The target is a bacterial anaerobic ribonucleoside-triphosphate reductase-activating protein.

Target sequence: MDTQIRIAGIIKESIVDGPGIRMVVFAQGCKHNCPGCHNPQTHSFEGGTLVPIDHILEIARKNPLLDGITLSGGEPFEQAEALAVLAREAKKLHLDVMTYTGYTYEYLVAKASDHKGWKDLLDESDILVDGRFELDKRNLLLKFRGSENQRIIDLKKTRESGKVVEVSWK

Starting nanobody, numbered sequentially along the chain: QVQLVESGGGLVQSGDSLRLSCTASGRLSDFFNTGWYRQAPGKRRELVADISSAGIIYYADSVKGRFTISRDNTKDTVYLQMNSLKPEDTAVYYCNAFDITPIEDYWGKGTQVTVSS

Structure prediction before any mutation:
């Protein structure tokens, strides 16, 4: 497979970037410019390393403890075509997909026809954490999000109901 | 073939600090990730701290706030500053350098850290 992604880094195994044990992929490139961004080094579209998707999948296959992948970094939707392919292939490995974005779900849906891969990446994602990080709404007690404006969306239930359904942690 | 040489381990008391160093035989900045793993007796090896070539830093929850990873590319050396050490930090600490194209892991021989109560 020749599809490549520009990435800023990979955490091979994390318990703090989503439910269960996750491999985290940090996309390179972001236009959001959020004050207090945790990874400002991911903003440039010219930084990072251009990596074949097959290499990322090989790393994931080497750890049978993984429950899923988390797509984070800069802005995953700036590389949505390639990340949709990665997400689809990861699901064939029985890994669920959690995607972070600075956009809102409503904006992504409204603009999906104008942006190649946006619909596909949404369709291949199981959980979406949407919304810009907002420093004035920071709450360190939140699970898997940094500020109170962000939502953790169950995309499967959202697609089924036609309304945003947030994940319930029990 | 890249070689990684760790130093700085030893026996210390609870609450003490240690600084681990790992010097690479090649350019440290050429690796996709460099970092530190540890393995305690009877446990699997776990990632402690990691830094990507782009500067993404990760810490395991158990060490966050106490350990600091850094690197000096002019010396091809990655460091782990370990403060407020606890007996549960006792392990062999391994330096790792990881490349993704092609996929390769390089490991040091490890350095023992023992924290007595």
């Amino acid at each position: 497979m020749d599809t490549q992604i520009r990435i800023a880094g990979i955490i091979k195994e994390s318990i703090v970037d989503g439910p269960g044990i996750r491999m985290v992929v940090f996309a390179q490139g972001c236009k959001h410019n959020c004050p207090g961004c945790h990874n400002p080094q991911t903003h440039s579209f010219e930084g990072g390393t251009l990596v074949p998707i097959d290499h990322i999948l090989e790393i994931a296959r080497k750890n049978p403890l993984l429950d899923g992948i988390t797509l984070s970094g800069g802005e995953p939707f700036e590389q949505a075509e390639a990340l949709a392919v990665l997400a689809r292939e990861a699901k064939k490995l029985h890994l669920d997909v959690m995607t972070y974005t600075g956009y809102t779900y409503e904006y992504l849906v409204a603009k999906a026809s104008d942006h190649k891969g946006w619909k596909d990446l949404l369709d291949e994602s199981d959980i979406l954490v949407d919304g810009r990080f907002e420093l004035d709404k920071r709450n360190l007690l939140l699970k898997f999000r940094g500020s109170e404006n962000q939502r953790i969306i169950d995309l499967k239930k959202t697609r089924e109901s036609g309304k945003v359904v947030e994940v319930s942690w029990k | 073939q890249v070689q990684l040489v760790e130093s700085g381990g030893g026996l210390v008391q609870s609450g003490d600090s240690l600084r681990l160093s790992c010097t690479a035989s090649g350019r440290l900045s050429d690796f996709f990730n460099t970092g530190w793993y540890r393995q305690a007796p009877g446990k699997r090896r776990e990632l402690v701290a990691d830094i990507s070539s782009a500067g993404i830093i990760y810490y395991a929850d158990s060490v966050k706030g106490r350990f600091t990873i850094s690197r000096d590319n002019t010396k091809d050396t990655v460091y782990l500053q370990m403060n407020s050490l606890k007996p549960e930090d006792t392990a062999v600490y391994y330096c790792n350098a990881f490349d993704i194209t092609p996929i390769e892991d390089y490991w040091g021989k490890g350095t023992q850290v023992t924290v007595s109560s």

All structures and binding effects here are computed rather than measured, and they may be mistaken.

## Design 1: Position 50

Asp50Leu, in the binder's CDR2, ranks better than the starting design. The aspartate only grazes the target's Ile10, whereas leucine packs against the neighbouring Ile11. A carboxylate is costly to shield from water without a polar partner, so a hydrocarbon side chain probably suits this nonpolar stretch of strand better. The binder's Arg44 loses its contact with target Leu65, but the edit is kept, and this design becomes the reference for comparison.

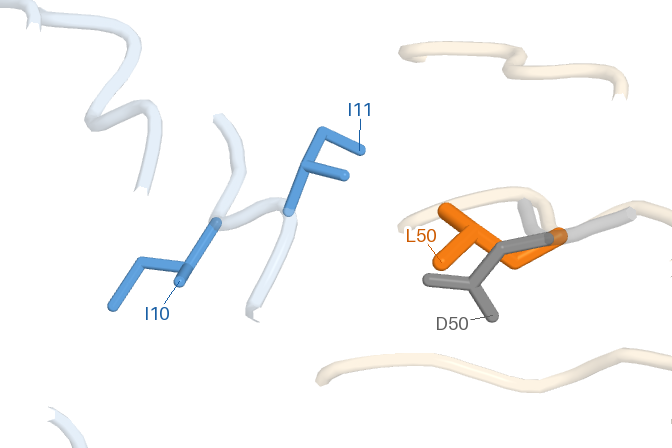
Asp50Leu beside target Ile10 and Ile11, with the old side chain in gray, the new one in orange and target residues in blue. Dashes in these pictures mark polar contacts in a single prediction; the text follows the consensus of the predictions, so the two can differ.

## Design 2: Positions 101 and 105

Thr101His and Asp105Tyr, both in CDR3, together bring a large predicted loss. In the reference, Thr101 rests against the target's His55 and hydrogen-bonds to it, while Asp105 forms a salt bridge with target Lys12. The variant cannot be placed reliably on the target. Removing the charge that pairs with the lysine is a plausible cause, although the two edits cannot be separated here. Neither is kept.

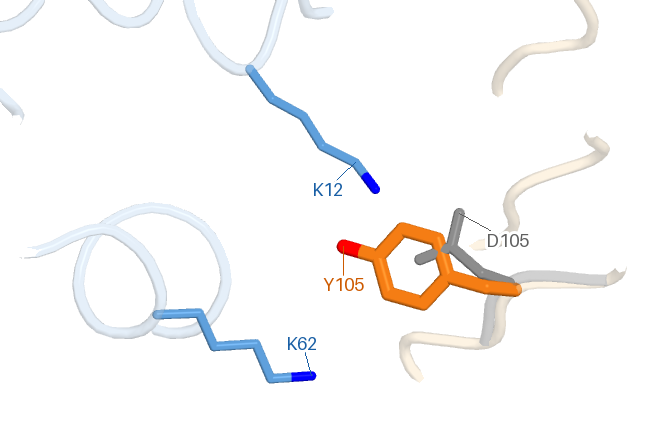
Asp105Tyr near target Lys12 and Lys62, with the variant laid onto the earlier design's pose.

## Design 3: Position 32

With Phe32Leu in CDR1, the modelled interface improves. Leucine retains the phenylalanine's packing against target Ile7, Gly9 and Ile10, giving up only Thr49. Elsewhere, the binder's Ile56 now reaches target Thr42, and its Ile100 packs against target His55. The smaller side chain may let the nanobody settle more comfortably against the strand. This design is the new reference.

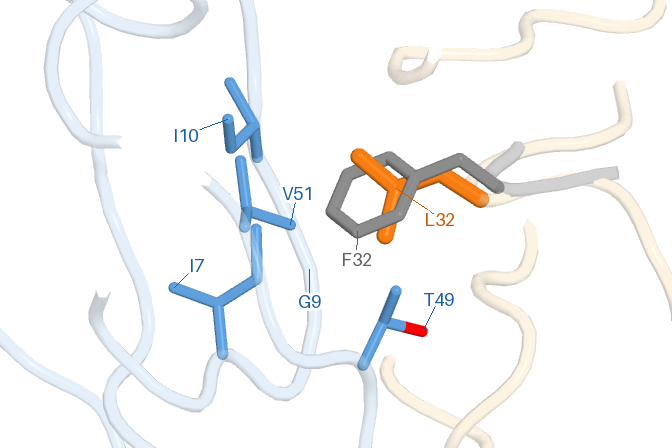
Phe32Leu among target Ile7, Gly9, Ile10, Thr49 and Val51.

## Design 4: Positions 98 and 101

The CDR3 pair Phe98Trp and Thr101His ranks far worse. Locally, both residues gain contacts: tryptophan adds target Ile10 to the Lys12 and Ile59 that phenylalanine touches, and histidine adds target Val51, Pro52 and a hydrogen bond to His55.

However, the binder's Ile103 loses its packing on target His55, and Asp105 loses its salt bridge to target Lys12. The extra bulk, from either edit or both, may push the loop out of position. Added contacts can come at the expense of existing ones, and the reference stands.

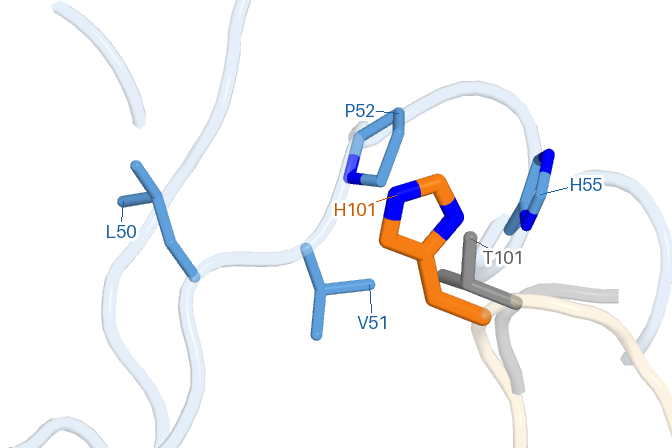
Thr101His next to target Leu50, Val51, Pro52 and His55.

## Design 5: Position 54

Ala54Gly, in CDR2, ranks about the same as the reference. The alanine packs against target Ala8, while glycine, lacking a side chain, makes a backbone-to-backbone hydrogen bond with that residue. One modest interaction seems to substitute for another, and alanine stays.

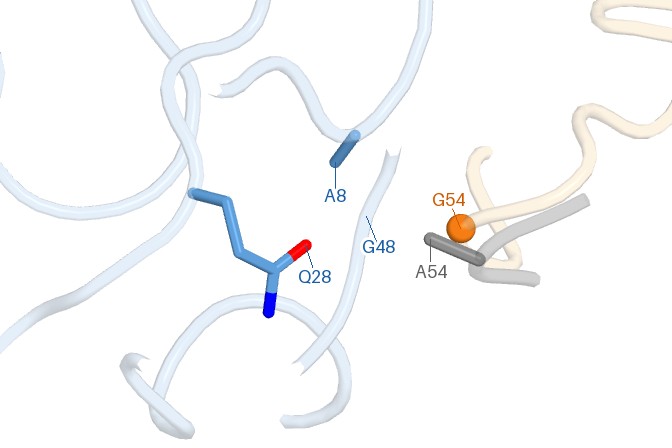
Ala54Gly with target Ala8, Gln28 and Gly48.

## Design 6: Position 54 again

Predicted affinity holds steady with Ala54Met. Methionine keeps the contact with target Ala8 and extends to Gly47 and Gly48. Since glycine, alanine and methionine fare alike, this position appears to have room to spare and little to gain from filling it. The edit is not carried forward.

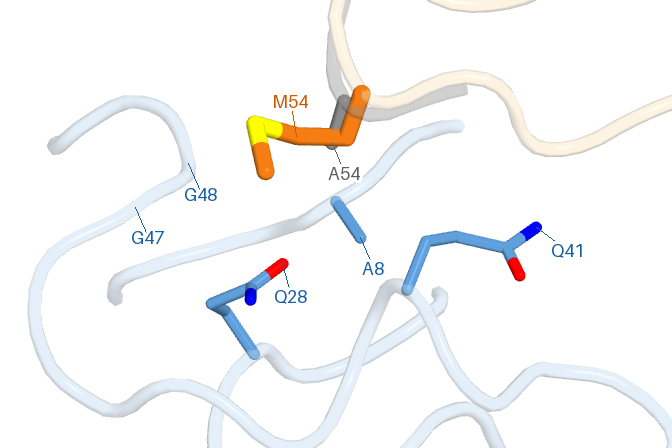
Ala54Met with target Ala8, Gln28, Gln41, Gly47 and Gly48.

## Design 7: Positions 56 and 103

When Ile56Thr in CDR2 is combined with Ile103Val in CDR3, the modelled interface deteriorates sharply. Ile56 packs against target Ala8, Phe26, Asn39, Gln41 and Thr42; threonine keeps only the Phe26 packing and hydrogen-bonds to Gln41. Val103 touches the same target helix residues as the isoleucine: His55, Glu58 and Ile59.

Elsewhere, the binder's Arg44 gains a salt bridge with target Glu13, and its Tyr58 exchanges packing on target Ser14 for a hydrogen bond. A smaller, more polar residue beside the target's Phe26 may be the problem, but the shortening at binder position 103 could also contribute. Both edits are dropped.

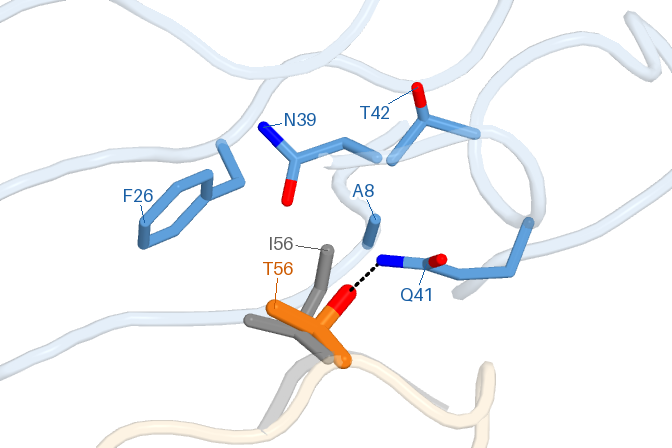
Ile56Thr among target Ala8, Phe26, Asn39, Gln41 and Thr42.

## Design 8: Position 101

Thr101Asn gives neither a predicted gain nor a loss. Where threonine simply leans on target His55, the asparagine amide hydrogen-bonds to it and to the backbone of target Leu50, and also touches target Pro52. The binder's Arg44 and Tyr58 again form polar contacts with target Glu13 and Ser14, respectively. Such bonds may do little more than replace interactions with water. Threonine remains.

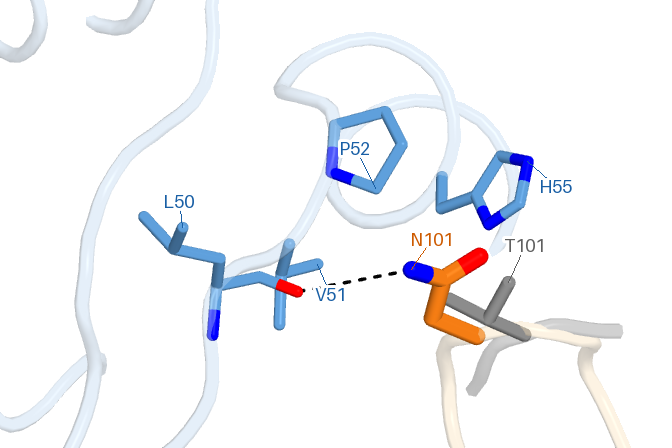
Thr101Asn beside target Leu50, Val51, Pro52 and His55.

## Design 9: Position 105

Asp105Pro is far inferior by the score, and no dependable bound arrangement emerges. Proline cannot form the salt bridge with target Lys12, and its ring also restricts the CDR3 backbone, so both charge and loop shape may matter. The bridge is also missing in design 4, and the aspartate in design 2, which strengthens the case for this charge pair. Asp105 stays.

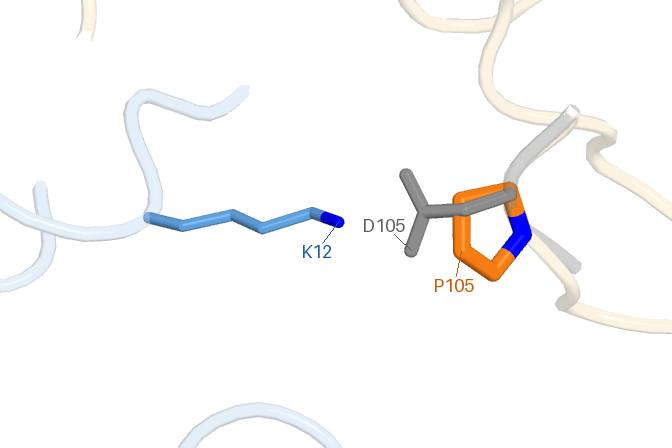
Asp105Pro near target Lys12, with the variant laid onto the earlier design's pose.

## Design 10: Position 33

Predicted affinity falls steeply with Asn33Trp in CDR1. The asparagine hydrogen-bonds to the backbone of target Ile10, an interaction that requires a polar group at the right distance and angle. With tryptophan, the model finds no convincing placement for the nanobody. The large indole ring probably cannot fit so close to the strand or reproduce that bond. The reference is unchanged.

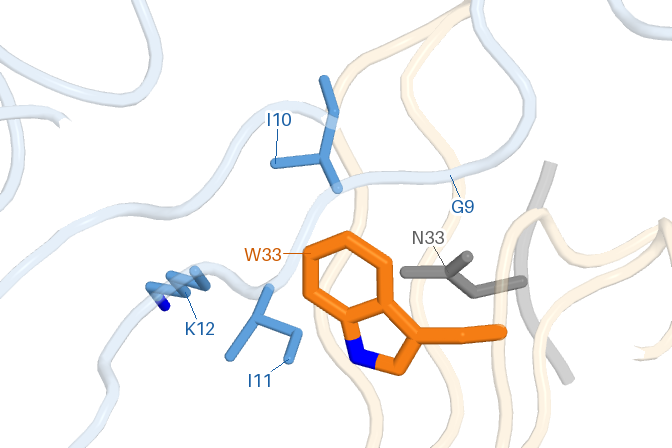
Asn33Trp alongside target Gly9, Ile10, Ile11 and Lys12.

## Design 11: Positions 56 and 102

Ile56Leu in CDR2 and Pro102Ser in CDR3 together yield a predicted gain. Leucine keeps the packing on target Phe26 and Asn39 but releases Ala8, Gln41 and Thr42. Neither proline nor serine at binder position 102 makes lasting contact with the target.

The binder's Tyr58 trades packing on target Ser14 and Val16 for hydrogen bonds to Ser14 and Asp17. Its Arg44 pairs with target Glu13, while its Ile100 stops packing on target His55. The Ser14 and Glu13 interactions also appear in designs 7 and 8, so they are unlikely to explain the gain alone.

Leucine's different branching may let CDR2 sit better, or serine may relax CDR3; the pair does not tell us which. Both edits enter the new reference.

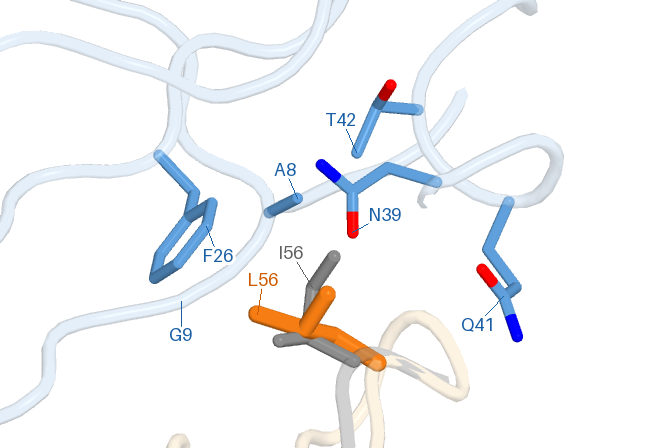
Ile56Leu with target Ala8, Gly9, Phe26, Asn39, Gln41 and Thr42.

## Design 12: Position 50

Leu50Tyr ranks worse than the reference. Tyrosine preserves the packing against target Ile11 and adds a hydrogen bond to the backbone of target Ile10, so the contacts alone do not explain the loss. Perhaps the rigid ring crowds the site, or burying its hydroxyl costs more than the bond returns. Leucine, which outranks both aspartate and tyrosine here, is retained.

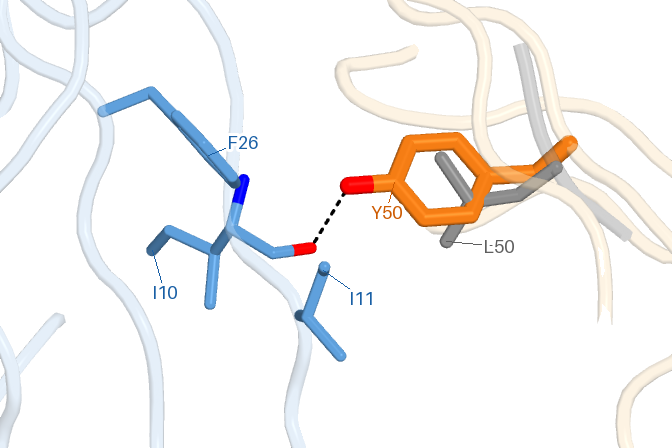
Leu50Tyr beside target Ile10, Ile11 and Phe26.

## Design 13: Position 101

The ranking is essentially unchanged by Thr101Glu. In the current reference, threonine only brushes target His55, and glutamate does the same. The added negative charge finds no firm partner and presumably remains in water. The edit is set aside.

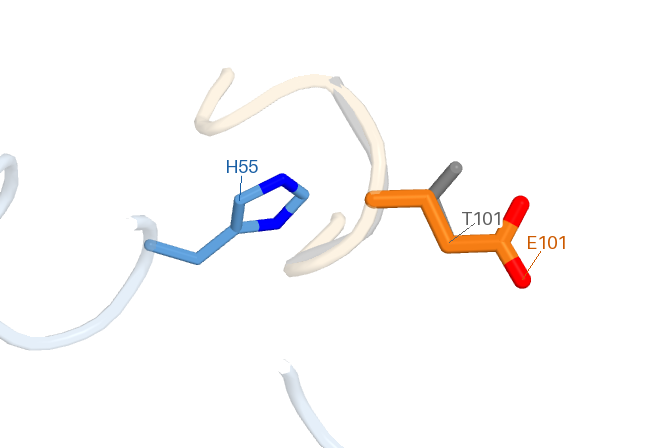
Thr101Glu near target His55.

## Design 14: Position 98

Phe98Gln produces a large predicted loss. The phenylalanine packs against target Lys12 and Ile59, joining a loop and a helix through one nonpolar surface; lysine's long hydrocarbon stem can serve as a packing partner despite its charged tip. With the flexible, polar glutamine, the complex has no well-defined geometry. This single edit suggests that the ring is an important anchor, and Phe98 stays.

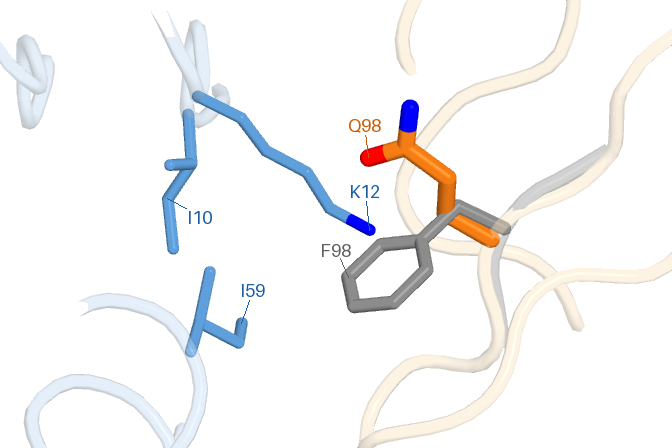
Phe98Gln among target Ile10, Lys12 and Ile59.

## Design 15: Position 55

With Gly55Asn in CDR2, the modelled interface neither improves nor deteriorates. Glycine makes only marginal contact with target Gln41, whereas the asparagine hydrogen-bonds to it through its own backbone. The new side chain thus seems to be tolerated without contributing much. The reference keeps glycine.

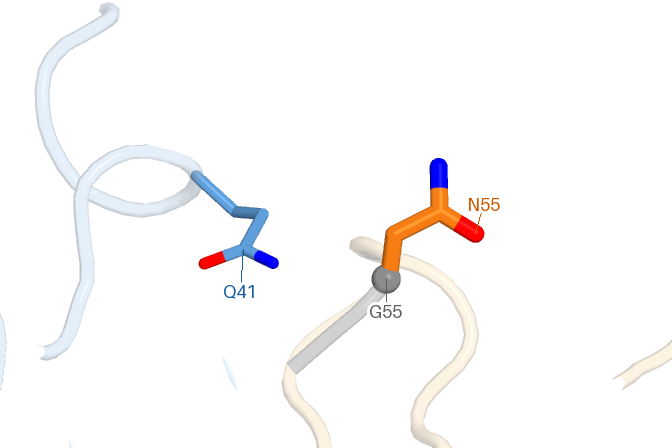
Gly55Asn next to target Gln41.

## Design 16: Position 100

Ile100Val, in CDR3, is level with the reference by the score. Both residues pack against target Val51 and use their backbone to hydrogen-bond to target His55. The binder's Ile103 additionally picks up contact with target Lys62. Isoleucine's extra carbon appears dispensable, but removing it brings no advantage, so the edit is not adopted.

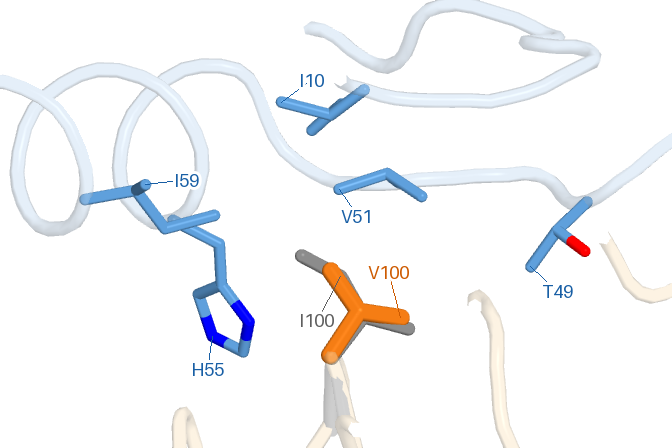
Ile100Val with target Ile10, Thr49, Val51, His55 and Ile59.

## Design 17: Position 101

Thr101Ser leaves predicted affinity about where it is. Serine, like threonine, scarcely reaches target His55. With asparagine and glutamate also neutral, this position looks tolerant of varied polar side chains. Histidine appears only alongside other edits, so its own effect is unresolved. Threonine is retained.

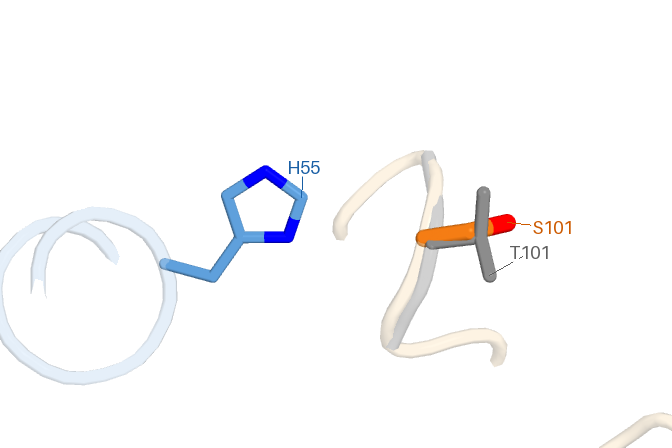
Thr101Ser near target His55.

## Design 18: Positions 52 and 58

Ser52Arg with Tyr58His, both in CDR2, ranks far worse. In the reference, Ser52 hydrogen-bonds to the backbone of target Ala8, and Tyr58 packs on target Ile11 and Phe26 while bonding to Ser14 and Asp17. The variant has no reliable docked position. Arginine may be too long for the serine's place, and histidine lacks tyrosine's reach and hydroxyl; either could account for the result. Neither is kept.

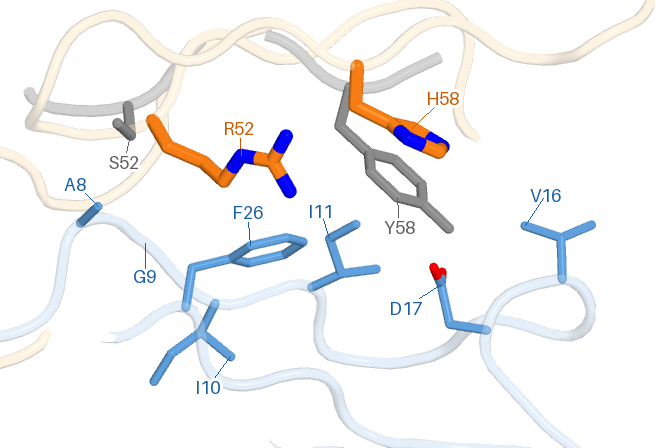
Ser52Arg and Tyr58His with target Ala8, Gly9, Ile10, Ile11, Val16, Asp17 and Phe26.

## What the predictions favor

The best design overall is design 11, carrying Phe32Leu, Asp50Leu, Ile56Leu and Pro102Ser. It ranks far better than the start, and its interface is modelled with confidence.

Final sequence: QVQLVESGGGLVQSGDSLRLSCTASGRLSDFLNTGWYRQAPGKRRELVALISSAGLIYYADSVKGRFTISRDNTKDTVYLQMNSLKPEDTAVYYCNAFDITSIEDYWGKGTQVTVSS

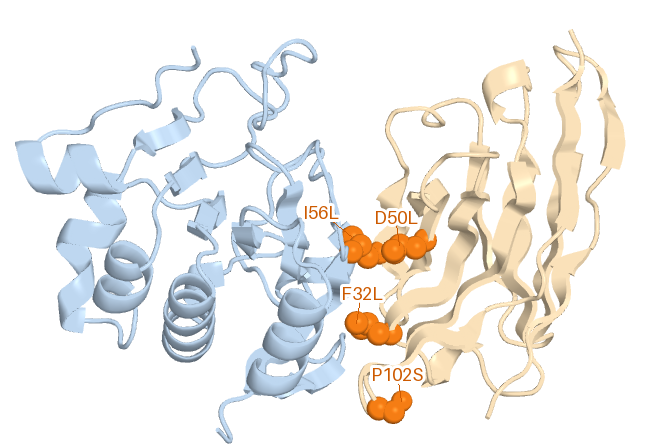
The whole final complex, with the target in pale blue, the binder in pale orange and the side chains that differ from the start as orange spheres.

Along the target's strand from Ile7 to Ile11, the predictions favor medium-sized aliphatic side chains: leucine at binder positions 32 and 50 outranks the aromatic alternatives tried. The binder's Asn33 and Ser52 supply small polar groups that bond to this strand's backbone. Beside target Phe26, the favored design has nonpolar Leu56 and Tyr58, whose hydroxyl reaches the target's Ser14 and Asp17, although neither residue is tested alone.

At target Lys12, the predictions favor phenylalanine at binder position 98, also packing on target Ile59, and a negative charge at position 105. The binder's Ile100 and Ile103 add nonpolar cover at target Val51 and the His55 helix, while its framework residues Arg44 and Asp61 meet target Glu13 and Val16. Binder positions 54, 55 and 101 tolerate the single edits tried but gain nothing from them.

The changes to avoid, on these predictions, are a bulky residue at binder position 33, a charged or large aromatic one at 50, a polar one at 98, and loss of the aspartate at 105. The paired edits also counsel caution about enlarging 52 or 98 and shortening 56 or 58. Throughout, a good modelled fit counts for more than added contacts.